# Substitutions in a nanobody against an XRE family regulator

The surface this nanobody covers is a patchwork of helices and loops on an XRE family transcriptional regulator from Limosilactobacillus. Exposed leucines and aromatic rings lie among charged side chains and accessible backbone groups.

Target sequence, possibly one domain of the protein: MSELSYKERLKVQLMRNRELGLEPSSQKAIAEKFGLSRVYVGTVIENHQHGPKADEWRKKFAAYAGMEEG

Starting nanobody: QVQLQESGGGLVQAGGSLRLSCAASGNISSNNRMGWYRQAPGKEREFVASITGAGYINYADSVKGRFTISRDNAKNTVYLQMNSLKPEDTAVYYCAVIQPPRDPFLRLNVYWGQGTQVTVSS

Here is the predicted structure of the unmutated complex.
Amino acid sequence: MSELSYKERLKVQLMRNRELGLEPSSQKAIAEKFGLSRVYVGTVIENHQHGPKADEWRKKFAAYAGMEEG
Amino acid sequence: QVQLQESGGGLVQAGGSLRLSCAASGNISSNNRMGWYRQAPGKEREFVASITGAGYINYADSVKGRFTISRDNAKNTVYLQMNSLKPEDTAVYYCAVIQPPRDPFLRLNVYWGQGTQVTVSS
């Protein structure tokens, strides 16, 4: 059951957050928090962006969302 | 198992300030959030503020600019500084620790304190 992609795990965490009234509850909220475009955030989450900067953003998005990330 | 101890509630006049504290003990994950919810009589419990271990903060719109959340990670303690209090802020305030489970299909683990009464008189 740990075969979910980063995108899938993040989507689950955003839904969990919404249940409790927590932010972020959407990719839009992530984009707003970090001053990034929604398109760029989407490409990073879809793993269409590579390299150290994109890896760093994925870690930051996970930390902001409260997601377990290994 | 997480145990929570709130303090700092009380009676204050409108425009006044209070500072709430909540100390958590037990199995606190590194990816936890600590936060505050409140419940007024006859209303559902509502979100007030949260802070992650990394320091990411969220506030409910109704308290932005008036309330400040902070945490001391070494003490596993969260604080809520409440300024410019209004009668509408009257509620029982609950501390919460919110942690993701290892299984991504399970709900978040939420631990609640006993609550502390905040009463704002006009």

Numbering runs sequentially along each chain rather than by an antibody scheme. The structures and binding changes described here are model predictions, not experimental observations. Each design is built on, and compared with, the best so far, called the working design.

## V110Y

V110Y gives a large predicted loss. In the starting nanobody, V110 of CDR3 rests against target L20. With tyrosine, the complex cannot be modelled reliably, so the new contacts are unknown. The ring may be too bulky for a spot that suits a compact hydrophobic group.

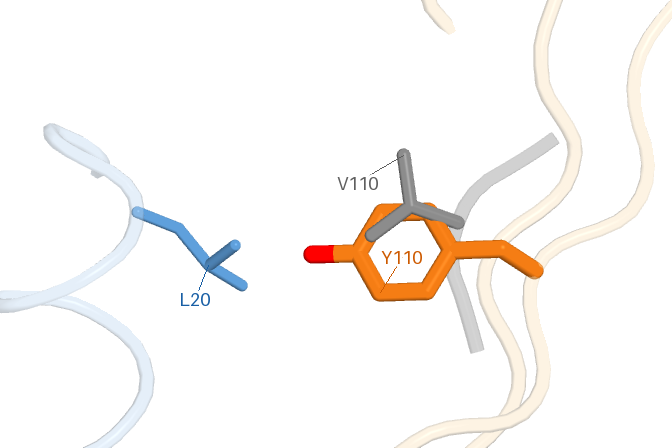
V110Y beside target L20, with the old side chain in gray, the new one in orange and the target's residues in blue. Each close-up shows one of several predicted models, with close polar atoms joined by dashes; the text goes by what most predictions agree on, which may be fewer bonds.

## S50V+I98R

This pair is predicted to be strongly deleterious. S50 in CDR2 only grazes target L22, while I98 in CDR3 lies against both L20 and L22. No dependable binding arrangement emerges for the variant. Putting a charge against leucines is plausibly costly, but the valine could also contribute.

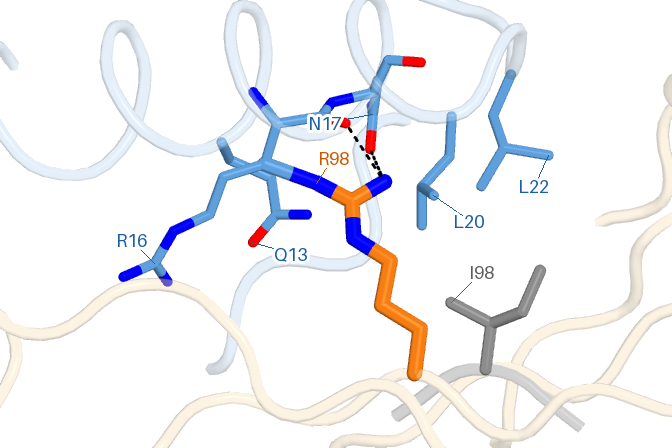
I98R with target Q13, R16, N17, L20 and L22.

## N58F

N58F brings a predicted gain. The CDR2 asparagine contacts only target E23, whereas phenylalanine also reaches P24 and Y64. Proline and tyrosine rings make good partners for an aromatic side chain, which probably explains the benefit. Elsewhere, binder N32 gains hydrogen bonds to target E68, while binder F47 and Y56 lose touch with G21 and F34, respectively. N58F enters the working design.

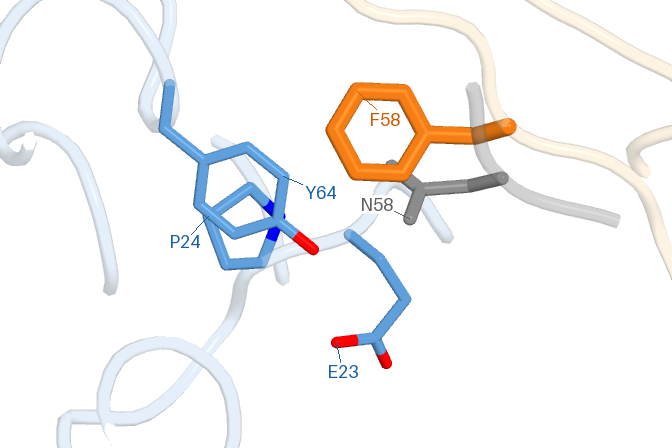
N58F with target E23, P24 and Y64.

## R107L

R107L is predicted to be beneficial. The CDR3 arginine forms a salt bridge with target E19; leucine gives that up and just brushes target R16. Binder P104 also loses its contacts with L4 and R16, and N32 its backbone hydrogen bond to E68. These losses do not explain an improvement, though removing a positive charge near R16 might help. R107L is carried forward.

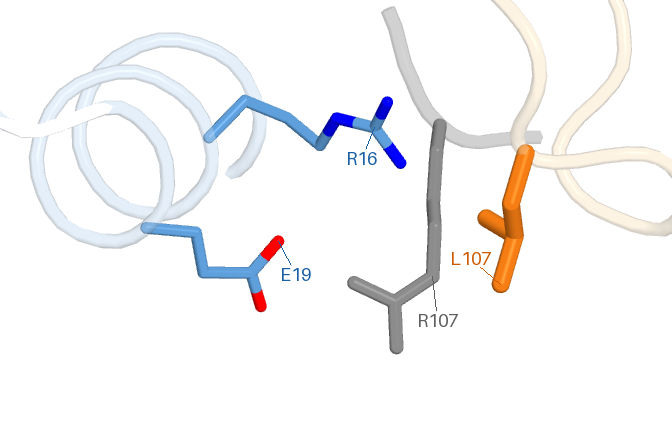
R107L with target R16 and E19.

## G53S+Y56F

A large predicted loss follows from G53S+Y56F, both in CDR2. G53 has no consistent target contact, while Y56 lies against target K33, A63 and Y64. The variant cannot be placed on the target with confidence. This design alone cannot separate the cost of removing the tyrosine hydroxyl from that of replacing the glycine.

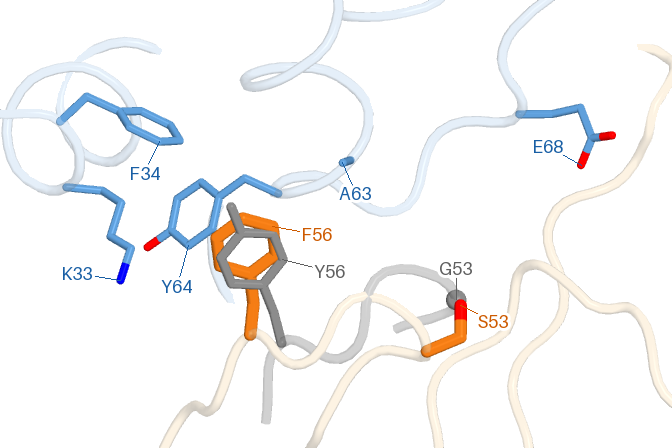
Y56F and G53S with target K33, F34, A63, Y64 and E68.

## G53S

On its own, G53S is predicted to be strongly deleterious. Neither residue holds a steady contact with the target, and binder P104 even regains target L4, so the contacts offer no explanation. Glycine can adopt backbone angles that other residues resist, and CDR2 may need that freedom. The serine could thus account for the previous loss, leaving the effect of Y56F unresolved.

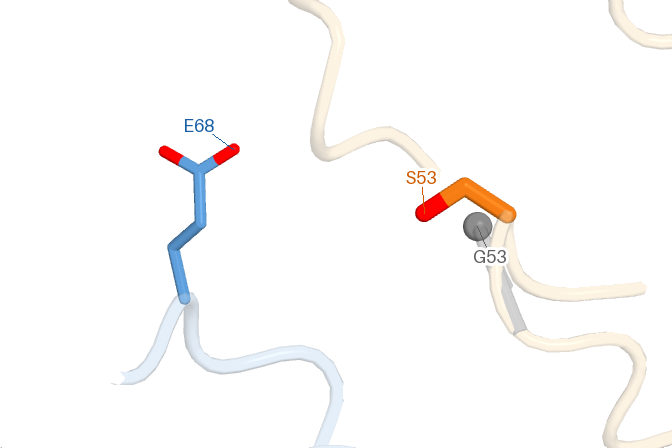
G53S with target E68.

## L108Y

L108Y is predicted to be neutral. In the working design, this CDR3 leucine has no lasting contact. Tyrosine reaches target L20, and the neighbouring binder L107 settles against R16 and E19. Extra contact does not necessarily improve predicted binding, and the leucine stays.

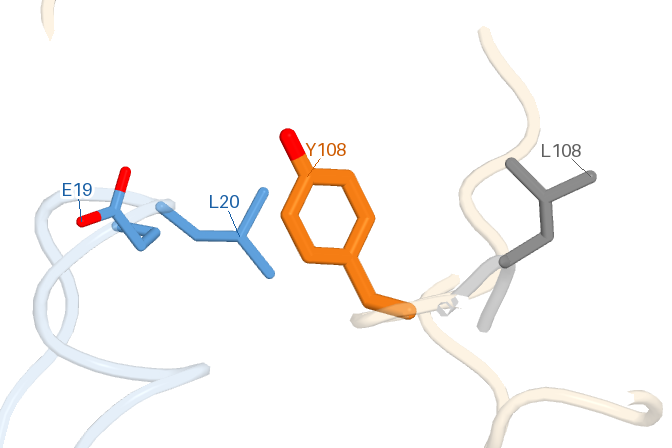
L108Y with target E19 and L20.

## Y56V+I98W

Together these produce a large predicted loss. Binder Y56 spans target K33, A63 and Y64, and I98 meets L20; the variant yields no trustworthy complex. Valine may be too short to replace the ring, tryptophan may be too large for its site, or both.

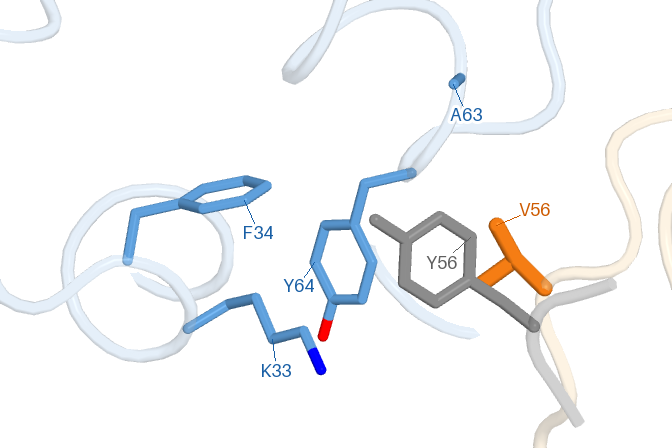
Y56V with target K33, F34, A63 and Y64.

## L107W

L107W results in a predicted loss. Tryptophan presses against target R16, which leucine only skims. Although an indole ring can pair well with arginine, the closer contact does not pay here. Leucine fares better than either arginine or tryptophan, suggesting that this CDR3 position prefers a moderately sized, uncharged side chain.

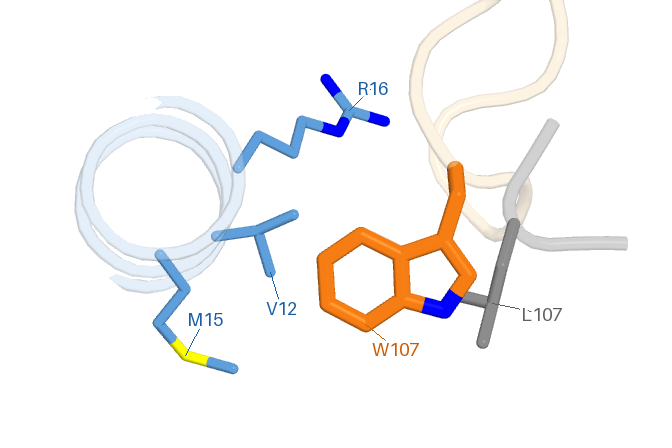
L107W with target V12, M15 and R16.

## Y56R+P100N

The predicted loss for Y56R+P100N is large. Arginine replaces the ring that lies against target K33, A63 and Y64, and asparagine replaces a CDR3 proline in light contact with Q13 and G66 to E68. The variant's placement is too uncertain to interpret. Repulsion from K33 and a less rigid CDR3 are both possible causes.

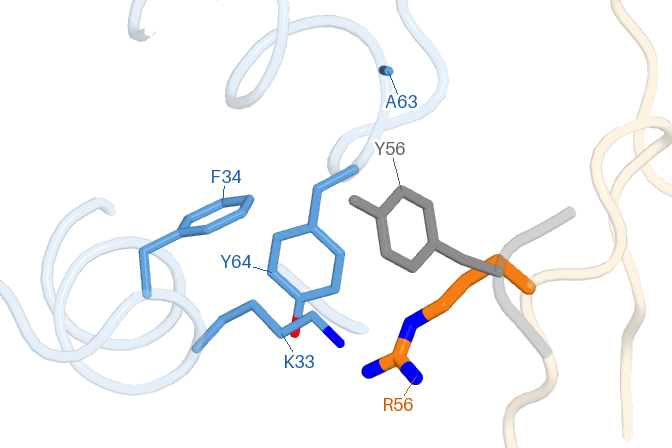
Y56R with target K33, F34, A63 and Y64.

## R33E+Y56I

This combination is also predicted to be strongly deleterious, with no reliable model of the complex. R33 in CDR1 lies along target L22 and hydrogen-bonds to the backbone of E23. Glutamate cannot donate that bond and would bring negative charge toward an acidic residue. Isoleucine, meanwhile, removes the ring facing K33, A63 and Y64. Either could be responsible.

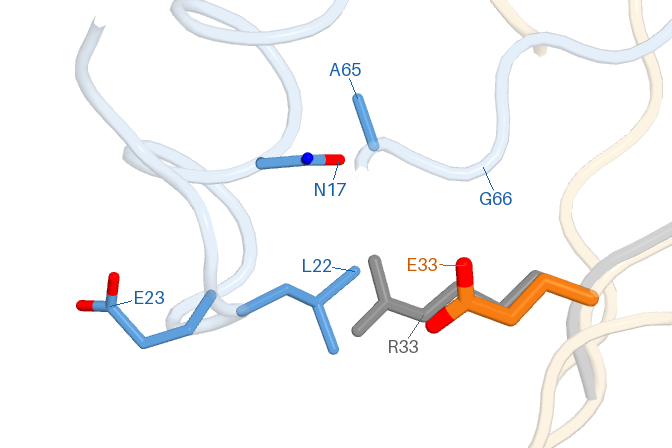
R33E, laid onto the earlier design's pose, with target N17, L22, E23, A65 and G66.

## R33M+T52N

R33M+T52N is predicted to be deleterious. Methionine keeps the contact with target L22 but loses the hydrogen bond to the E23 backbone. In CDR2, asparagine bonds to the backbone of target A63 and Y64, which threonine scarcely reaches. Binder A54 gains contact with A63 and P104 with L4 and R16, while V110 leaves L20. The new bonds may fail to compensate for the arginine's polar tip, although neither substitution is tested alone.

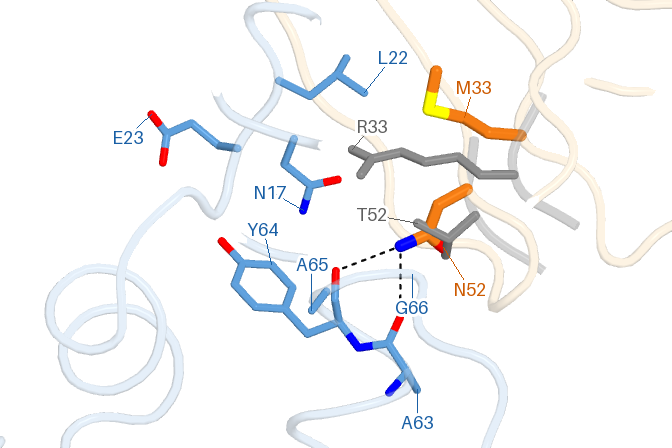
T52N and R33M with target N17, L22, E23, A63, Y64, A65 and G66.

## I98F+D103S

These CDR3 substitutions yield a predicted gain. Phenylalanine covers both target L20 and L22, where isoleucine in the working design reaches only L20. Serine lightly touches target S2, E3 and L4, where aspartate has no steady contact. Binder R33 and P101 add backbone hydrogen bonds with target A65 and R9, respectively, and P100 settles against M67.

The ring may fill the leucine patch better without tryptophan's bulk or arginine's charge, and removing aspartate may ease the approach to E3. The credit cannot be divided, and both join the working design.

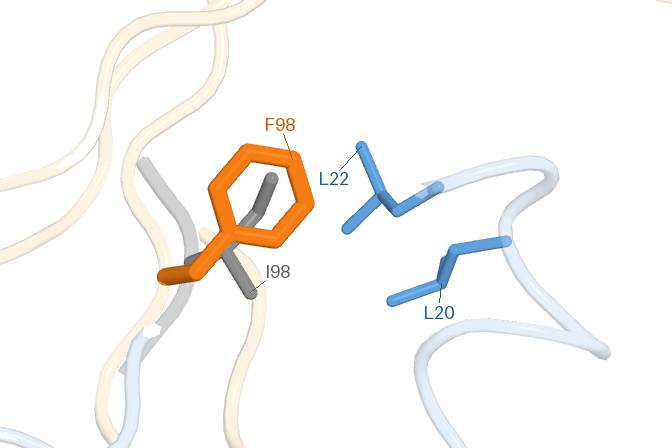
I98F with target L20 and L22.

## P100I

P100I causes a large predicted loss. Isoleucine still contacts target M67, as proline does, but the adjacent binder P101 loses its backbone hydrogen bond to R9 and its contact with V12. Proline probably matters by shaping CDR3 so that its neighbour can reach the target helix.

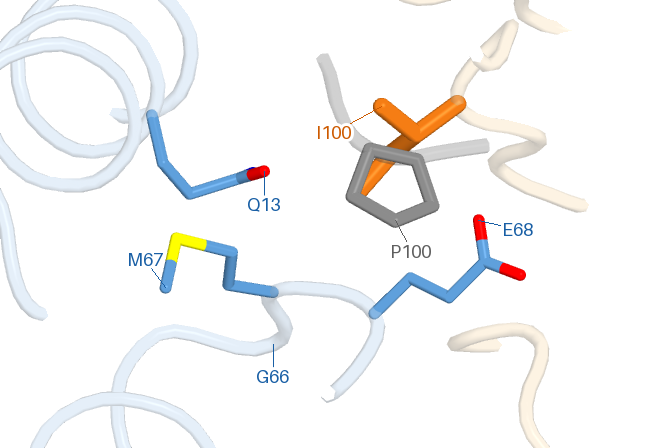
P100I with target Q13, G66, M67 and E68.

## S30G

For S30G, the prediction is neutral. Neither serine nor glycine at this CDR1 position engages the target consistently. Binder R33 loses its hydrogen bond to the A65 backbone without an evident cost. The working design keeps serine.

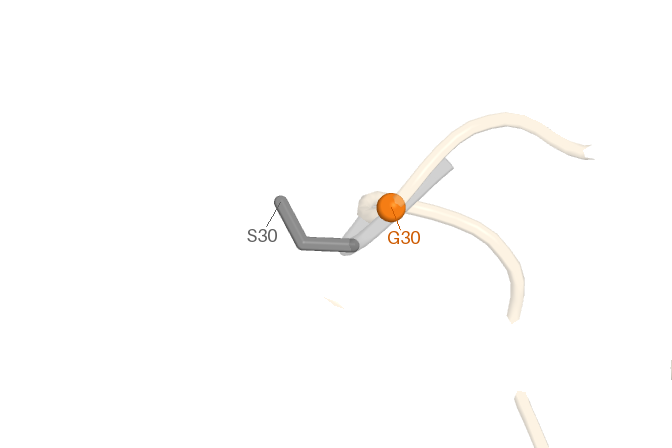
S30G, with no target residue close enough to be drawn.

## G53S+P100I

Combining these gives a large predicted loss, as each does alone. The nanobody shifts on the target: serine loses glycine's faint contact with E68, and isoleucine leaves M67 to graze Q13, R16 and G66. Binder P101 trades R9 and V12 for R16, and R33 loses its bond to A65. New hydrogen bonds, from binder N31 to G66 and from S103 to R16, do not rescue the design, perhaps because both loops have lost their preferred shape.

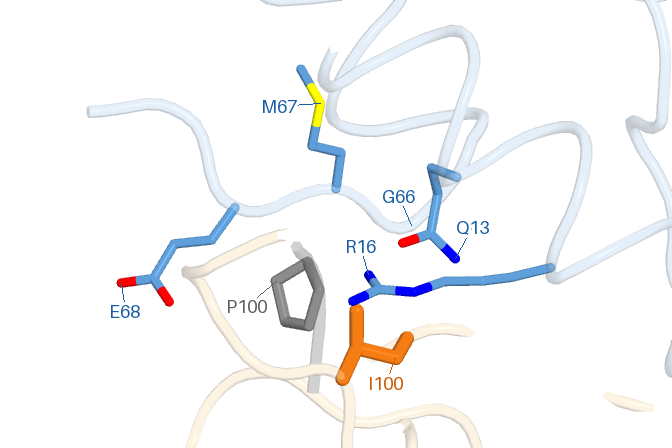
P100I with target Q13, R16, G66, M67 and E68.

## The final design

The best design carries N58F+I98F+D103S+R107L. It shows a large predicted gain over the start, and its interface is modelled with confidence.

Final sequence: QVQLQESGGGLVQAGGSLRLSCAASGNISSNNRMGWYRQAPGKEREFVASITGAGYIFYADSVKGRFTISRDNAKNTVYLQMNSLKPEDTAVYYCAVFQPPRSPFLLLNVYWGQGTQVTVSS

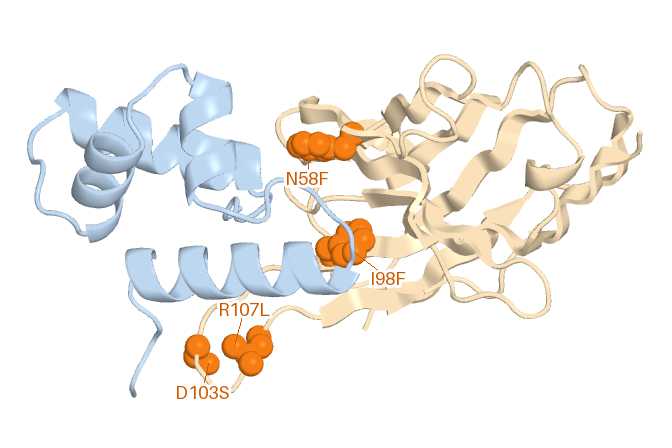
The whole final complex, with the target in pale blue, the binder in pale orange and side chains that differ from the start as orange spheres.

## What this target wants from a binder

The predictions favor hydrophobic cover for target L20 and L22, supplied by binder F47, F98 and a compact V110, with framework Y37 hydrogen-bonding to the L20 backbone. They favor aromatic rings around target Y64: F58 toward P24, and Y56 toward K33 and A63. Every replacement of Y56 accompanies a large predicted loss, though always alongside another substitution.

Binder R33 appears to suit its site by combining a long side chain against L22 with hydrogen-bond donors for the target backbone. In CDR3, P100 meets target M67, P101 meets R9, V12 and Q13, and R102 bonds to the L4 backbone and forms a salt bridge with E69. Leucine is the favored residue among those tried at binder position 107, even at the price of a salt bridge.

The predictions argue against large rings at binder positions 107 and 110 and, less certainly, against charge facing the leucine patch. They also favor leaving G53 and P100 in place, since the shape of a loop seems to matter here as much as the contacts its side chains make.